# Antibody replacements against a bacterial YgiT-type zinc finger protein

The target was a bacterial YgiT-type zinc finger domain-containing protein.

Target sequence: MTCDLCGSPVKEQMVTYTIQLGDKLVVVEHVPAKVCIQCGERLYSPDTVERLQKTVWEQRSPARMLQTPVFDFAAK

Starting antibody Fv, numbered sequentially along each chain: VH: QVQLVQSGAEVKKPGASVKVSCKASGYTFNIYAINWVRQAPGQGLEWMGDIGPGDDDTQYDKKFQGRVTMTRDTSISTAYMELSRLRSDDTAVYYCARKYWLDFRYYGMDVWGQGTTVTVSS VL: DIQMTQSPSFLSASVGDRVTITCRASQGIRRYLAWYQQKPEKAPKRLIYAASSLQSGVPSRFSGSGSGTEFTLTISSLQPEDFATYYCQQSNNTPYTFGQGTKLEIK

Folding the sequences together gives this model.
Amino acid sequence: MTCDLCGSPVKEQMVTYTIQLGDKLVVVEHVPAKVCIQCGERLYSPDTVERLQKTVWEQRSPARMLQTPVFDFAAK
Amino acid sequence: QVQLVQSGAEVKKPGASVKVSCKASGYTFNIYAINWVRQAPGQGLEWMGDIGPGDDDTQYDKKFQGRVTMTRDTSISTAYMELSRLRSDDTAVYYCARKYWLDFRYYGMDVWGQGTTVTVSS
Amino acid sequence: DIQMTQSPSFLSASVGDRVTITCRASQGIRRYLAWYQQKPEKAPKRLIYAASSLQSGVPSRFSGSGSGTEFTLTISSLQPEDFATYYCQQSNNTPYTFGQGTKLEIK
């Protein structure tokens, strides 16, 4: 399998998936993906996608909480 | 086990409205979108619009804007498509299909309902 | 709106043949293309997602390729159950348009 952006090979690896839902940032670690070795484009299997959607929707029993700084571009 | 079951065939007169239901089972309804696609006799597939997830956000093809309403009731895992001011060229099979959410909504439609035939004739 | 053009619109072939169907987008859609098979009086079935990823349970004789504006669906050795109509669909931008279809008939 090759990357659709650059044609380079992809490799299977575990990745961290991050998404912002409103004012909440959700992080899901150790997600299996196929990743382009050149540009980093990711492809997830349908089973992985369902688990991601469910994890993000339910947000049940997080392993830990992260503190993330937020900056306002308009501030000095 | 993932299944979408649609309401039965409808015969309507021009100017009427039709509301087709699509009941989901075997998965968490709220985490996927529902898309509606129609197919006139002997013709190809035509995307009409979608609904959800989230705050029941809808997107409609401009061809149907103003005549179509897509809703859902998450408590009974059911989506609805209503098409008003029906014309004879709205005669088609209407399908619901689930589509991924989040960054994956671009992967197409993996599960389809069986279709609902709507016939519009005088 | 993104126009999707399939070729050919009709194809007659024999069991065992290699078949190629092409789908062309009017603008770049990256890999956001799916292929569907539809048999008479049945709902469409997704064969390929993300241009080249095979749906679970679909025979390995089906394959997809392409990115950007040009995509192909290939059946390496046609079987009797493969006679159907095939559609591509882009999901890069709404409306998520379909190609006009390719009807594959037995010779």

All structures and effects described here are computational predictions, and none has been checked by experiment.

## H:Y100F + L:Q55E

The first candidate combined H:Y100F + L:Q55E and was predicted to be strongly beneficial. (H: and L: mark the antibody's heavy and light chains; target residues have no prefix.) The starting antibody could not be placed reliably on the target, but now H:F100, in CDR-H3, packed against P46, V49 and E50. In CDR-L2, L:E55 made no lasting contact.

Removing the tyrosine hydroxyl may have suited the nonpolar proline and valine, although neither replacement was tried alone. This candidate became the parent sequence.

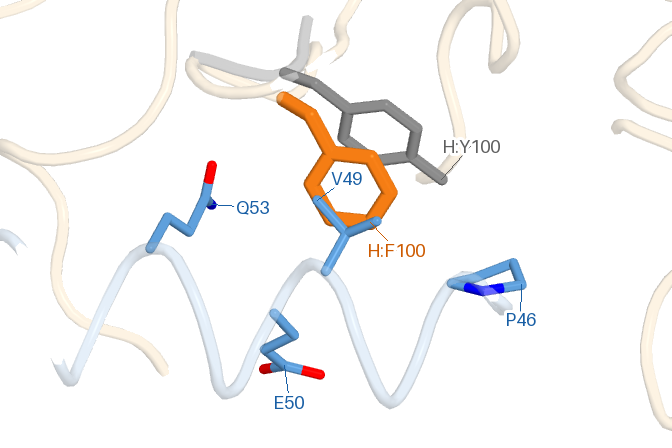
H:Y100F near target P46, V49, E50 and Q53, with the old side chain in gray, the new one in orange and target residues in blue. These views use one predicted model apiece and draw its polar contacts as dashes; the text follows the consensus of the predictions, so the two can differ.

## H:L102H + H:Y107R

Two CDR-H3 replacements, H:L102H + H:Y107R, were expected to hurt badly. H:L102 had rested against Y17, L52, Q53 and V56, with a backbone hydrogen bond to Q53; histidine touched I19 instead. H:R107 preserved the tyrosine's hydrogen bond to the Y44 backbone and its contact with P46, but lost L43 and V49.

The antibody also shifted, and H:F100 parted from P46 and E50. More polar side chains probably fitted these largely hydrophobic patches poorly. The parent sequence was kept.

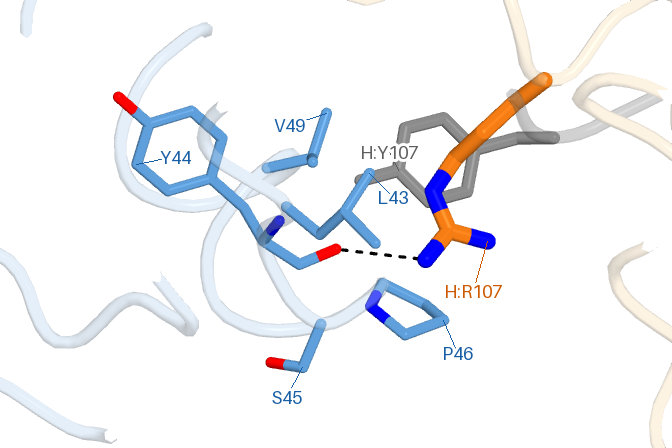
H:Y107R beside target L43, Y44, P46 and V49.

## H:F100V + H:Y106D + L:Y49N + L:S53R

The prediction for H:F100V + H:Y106D + L:Y49N + L:S53R was strongly deleterious, and no dependable pose emerged. In the parent sequence, H:F100 and the framework residue L:Y49 both met P46, while H:Y106 lay against L43 and hydrogen-bonded to D4 and E41. L:S53 only grazed the target. Losing three aromatic rings plausibly removed too much packing, and the set was dropped.

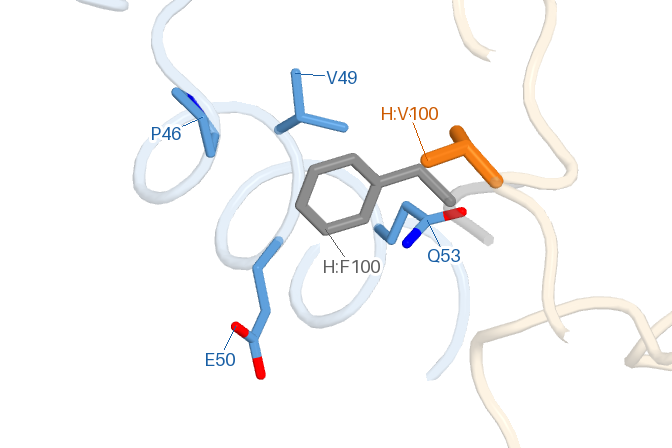
H:F100V with target P46, V49, E50 and Q53.

## H:G52M

H:G52M, in CDR-H2, was expected to help. Neither glycine nor methionine touched the target consistently, so direct contacts did not explain the gain. Elsewhere, H:F100 picked up Q53 and H:L102 lost L52, which suggested that the added bulk might have adjusted neighbouring loops. The methionine was carried forward in the new parent sequence.

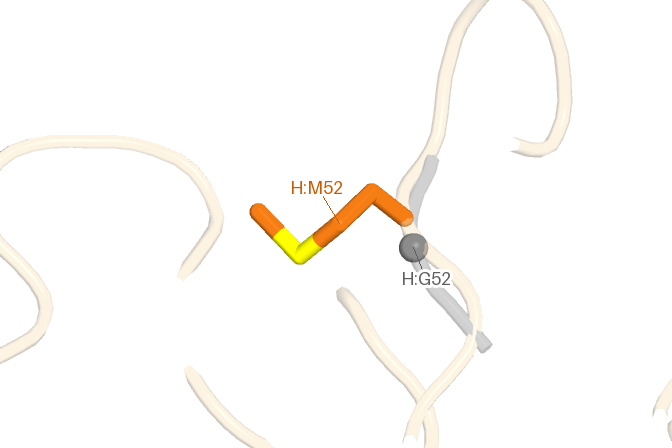
H:G52M, with no target residue close enough to be drawn.

## H:Y32F

In CDR-H1, H:Y32F was predicted to be neutral. The tyrosine had only brushed E50 and Q53, whereas phenylalanine packed against E50. H:R98 also formed a salt bridge with E50, and H:L102 regained L52. These extra contacts brought no clear advantage, so the parent sequence stayed as it was.

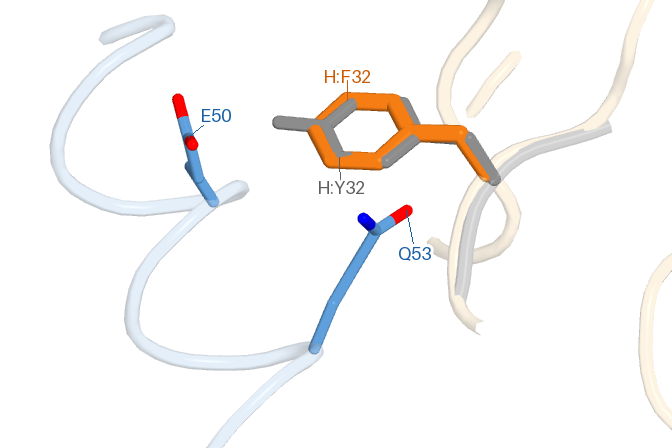
H:Y32F next to target E50 and Q53.

## H:Y32S + H:D103L + H:Y107F + L:A50L

The candidate carrying H:Y32S + H:D103L + H:Y107F + L:A50L was predicted to be deleterious. H:S32 gained a hydrogen bond to Q53, but H:L103 traded the aspartate's hydrogen bond to Y17 for packing against Y44. Lacking a hydroxyl, H:F107 still met P46 and V49 but lost L43 and the bond to the Y44 backbone. In CDR-L2, L:L50 merely skimmed L43, where the smaller alanine had packed.

Target E41 also lost its hydrogen bond from H:Y106 and its salt bridge with L:R30. The polar losses may together have outweighed the gains, and nothing was carried forward.

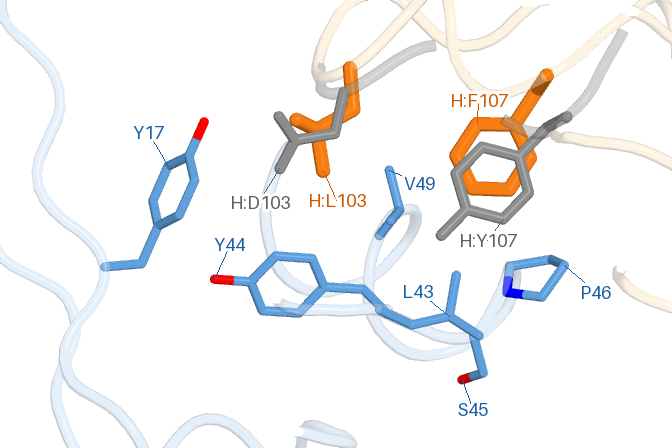
H:Y107F and H:D103L among target Y17, L43, Y44, P46 and V49.

## H:Y32K + H:L102E + L:R30H + L:S53V

Together, H:Y32K + H:L102E + L:R30H + L:S53V were expected to hurt severely, leaving no trustworthy pose. H:Y32 and L:S53 had been marginal contacts, but H:L102 had packed against Y17, Q53 and V56, and L:R30 in CDR-L1 had paired with E41. A carboxylate is costly to bury in a leucine's place, and histidine, being mostly uncharged, is a poor substitute in a salt bridge. Either could have contributed. The parent sequence was retained.

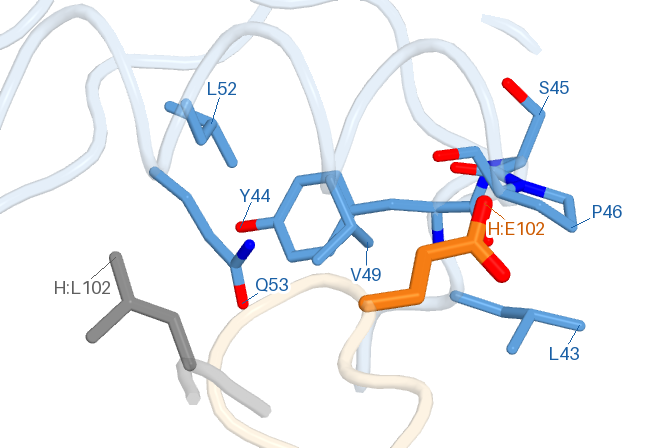
H:L102E, laid onto the parent sequence's pose, near target Y44, V49, L52 and Q53.

## H:P53N + H:G54E + H:D103T + L:R31F

A strongly deleterious effect was predicted for H:P53N + H:G54E + H:D103T + L:R31F. In CDR-H2, H:P53 had leaned on W57, with H:G54 just within reach of it. H:D103 had hydrogen-bonded to Y17, and L:R31 had lain against D4.

The candidate could not be positioned with confidence and was discarded. Replacing proline and glycine may have reshaped their loop, while phenylalanine removed a positive charge beside an acidic part of the target.

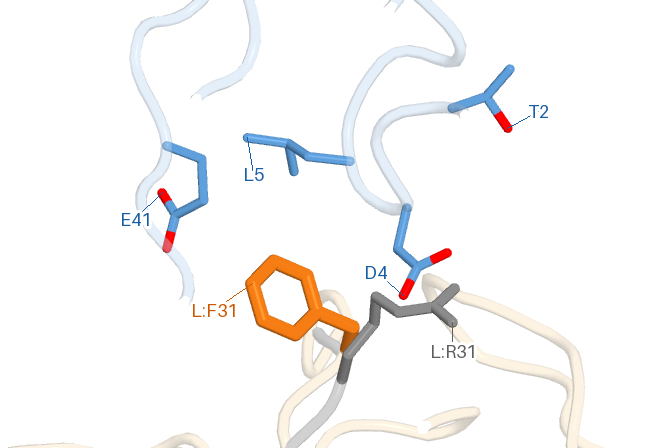
L:R31F with target T2, D4, L5 and E41.

## H:Y32S + H:Y106L + L:Y49G + L:S53T

H:Y32S + H:Y106L + L:Y49G + L:S53T was expected to hurt greatly, and its placement was uncertain. Two of the positions had been peripheral, but H:Y106 had hydrogen-bonded to E41 and covered L43, and L:Y49 had sat against P46. A leucine side chain cannot form that bond, and glycine offers nothing in place of a ring, making these the likelier causes. The parent sequence was unchanged.

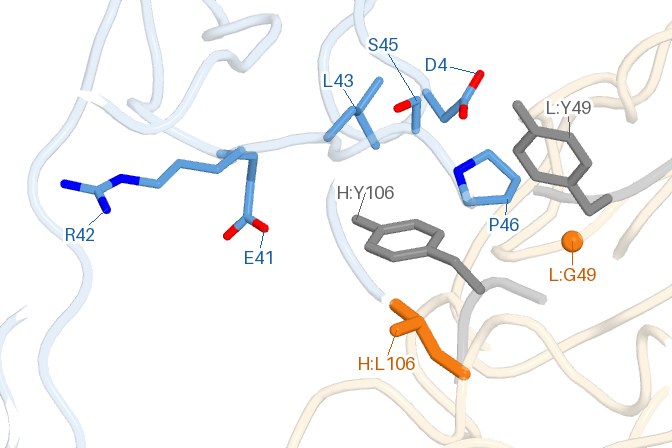
H:Y106L and L:Y49G near target D4, E41, L43 and P46.

## H:Y32F + H:K99R

The pair H:Y32F + H:K99R came out neutral in the prediction. H:F32 again turned a glancing contact into packing against E50, and H:L102 reached I19. At H:99 in CDR-H3, neither lysine nor arginine engaged the target steadily. The pair was not adopted.

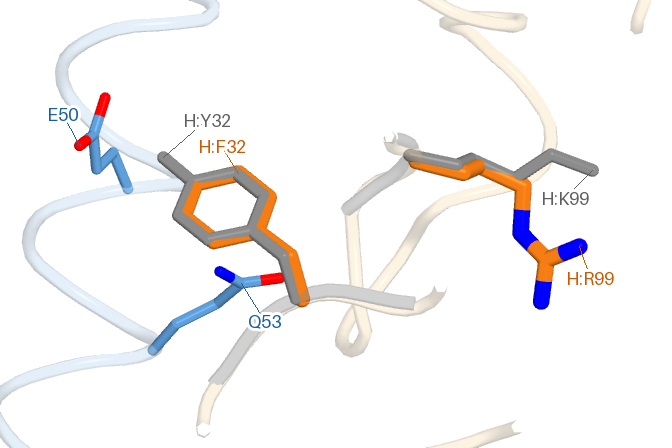
H:Y32F and H:K99R with target E50 and Q53.

## L:Y49L

On its own, L:Y49L was predicted to be strongly deleterious. The tyrosine had packed against P46, but leucine hardly reached it, and H:Y107 lost its own contact with that proline.

Aromatic faces pack well against proline rings, and this framework tyrosine may also have supported CDR-H3. That reading fitted the earlier candidates with asparagine or glycine here, which also lacked the ring. The parent sequence kept its tyrosine.

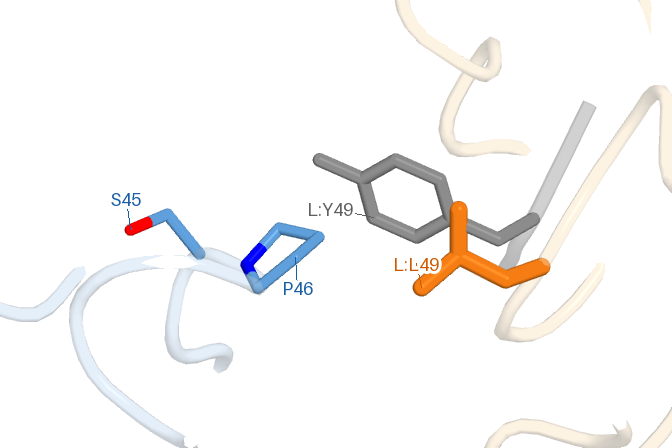
L:Y49L beside target S45 and P46.

## H:K99R

Taken alone, H:K99R was expected neither to help nor to hurt. The replacement preserved the positive charge, and neither side chain made a persistent target contact, so the interface probably had little to respond to. The parent sequence remained in place.

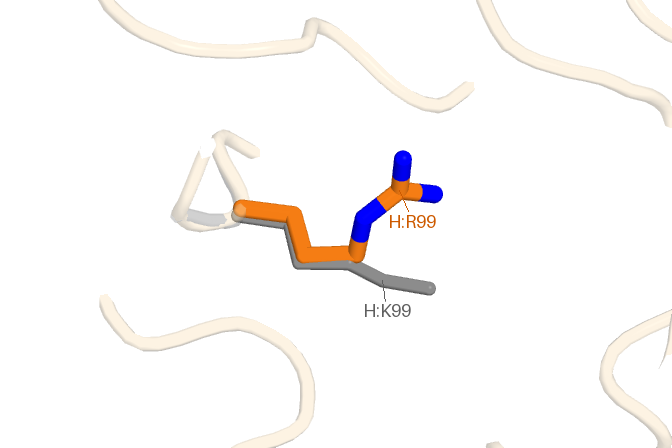
H:K99R, with no target residue near enough to show.

## L:R30K + L:R31K

A neutral effect was predicted for L:R30K + L:R31K in CDR-L1. L:K30 gave up the arginine's salt bridge with E41, and the contact at L:31 moved from D4 to L5. The salt bridge therefore seemed dispensable, at least while the loop stayed positively charged. Neither lysine was kept.

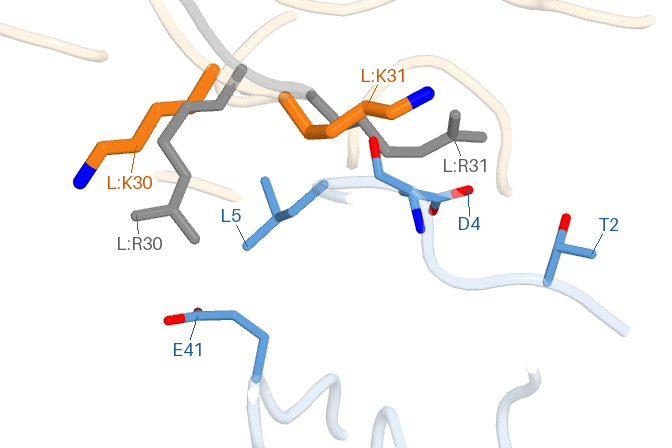
L:R30K and L:R31K near target T2, D4, L5 and E41.

## H:N30L + H:F100T + H:W101F + H:Y106G

The combination H:N30L + H:F100T + H:W101F + H:Y106G was expected to hurt substantially and yielded no reliable pose. H:N30 had only grazed W57, but the other three were central. H:F100 had spanned P46, V49, E50 and Q53; H:W101 had covered L21, Q53, V56 and W57; and H:Y106 had engaged E41 and L43. Shrinking all three probably stripped away much of the packing surface of CDR-H3. The candidate was set aside.

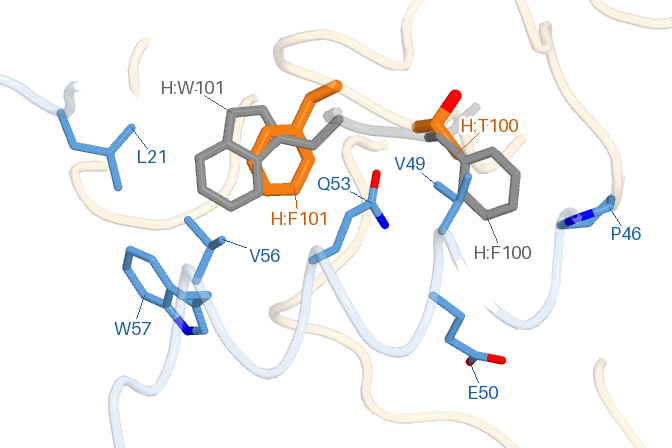
H:W101F and H:F100T with target L21, P46, V49, Q53, V56 and W57.

## H:I31S + H:F100V + L:R30N + L:Y49Q

For H:I31S + H:F100V + L:R30N + L:Y49Q, the prediction was strongly deleterious, with no convincing placement on the target. H:I31 in CDR-H1 had packed against Q53, K54 and W57, and its backbone had hydrogen-bonded to Q53. Serine offered far less nonpolar surface.

The candidate also removed the arginine paired with E41 and the rings of H:F100 and L:Y49 around P46. Given the result for L:Y49L, losing that tyrosine might have been enough. The parent sequence stood.

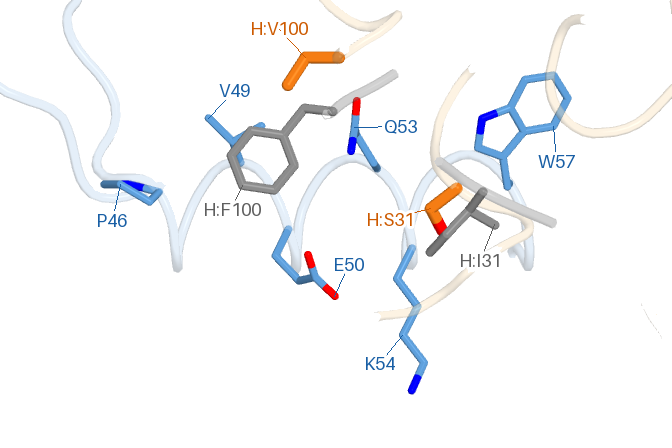
H:I31S and H:F100V alongside target P46, V49, E50, Q53, K54 and W57.

## H:Y32F + H:K99R + H:F104R + L:R30S

The candidate with H:Y32F + H:K99R + H:F104R + L:R30S was predicted to be beneficial. H:F32 packed against E50, and H:L102 recovered L52. Positions H:99 and H:104 had no stable target contact before or after, while L:S30 lost the salt bridge with E41 and only brushed L5. In this candidate, E41 paired with neighbouring L:R31.

Because H:Y32F + H:K99R had been neutral, the gain probably involved H:F104R, L:R30S or their interplay with that pair, but the contacts did not reveal how. All four entered the parent sequence.

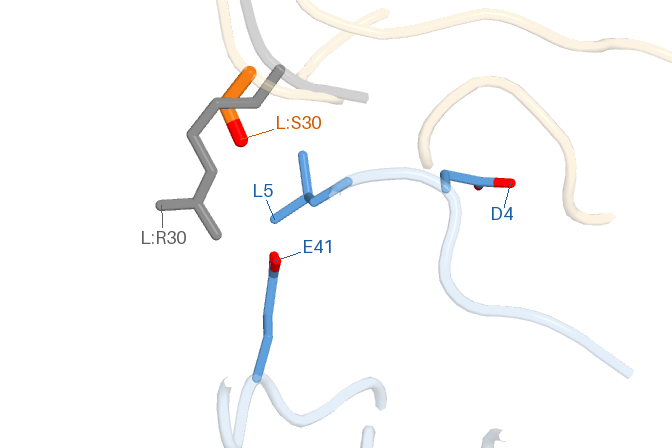
L:R30S near target D4, L5 and E41.

## The final design

That last candidate was the best overall. Relative to the start it carried H:Y32F + H:G52M + H:K99R + H:Y100F + H:F104R + L:R30S + L:Q55E, a set predicted to be strongly beneficial, although confidence in the modelled interface was only moderate.

Final sequence: VH: QVQLVQSGAEVKKPGASVKVSCKASGYTFNIFAINWVRQAPGQGLEWMGDIMPGDDDTQYDKKFQGRVTMTRDTSISTAYMELSRLRSDDTAVYYCARRFWLDRRYYGMDVWGQGTTVTVSS VL: DIQMTQSPSFLSASVGDRVTITCRASQGISRYLAWYQQKPEKAPKRLIYAASSLESGVPSRFSGSGSGTEFTLTISSLQPEDFATYYCQQSNNTPYTFGQGTKLEIK

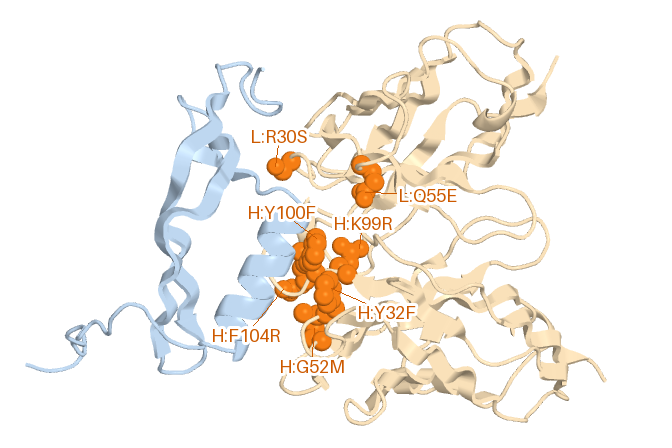
The whole final complex, with the target in pale blue, the antibody in pale orange and side chains that differ from the start as orange spheres.

## What this target wants from a binder

The predictions favored aromatic rings around target P46: phenylalanine at H:100 and tyrosines at H:107 and L:49. The evidence was clearest for L:Y49, where a lone change to leucine was expected to hurt badly. Along the target's helix, they favored hydrophobic H:I31, H:W101 and H:L102, each also forming a backbone hydrogen bond to Q53, with H:P53 against W57.

Around this core, the preferred designs kept polar partners for the target: H:D103 for Y17, H:Y107 for the Y44 backbone, and H:Y106 and a basic CDR-L1 residue near E41. There was more freedom at H:32, H:99, H:104 and L:30, and methionine was favored over glycine at H:52 despite making no steady contact.

The predictions argued against shrinking the contacting aromatics, putting polar or charged side chains at H:102, or giving up several hydrogen bonds at once. Most of those warnings came from combined replacements, so they applied more firmly to the patches than to any single residue.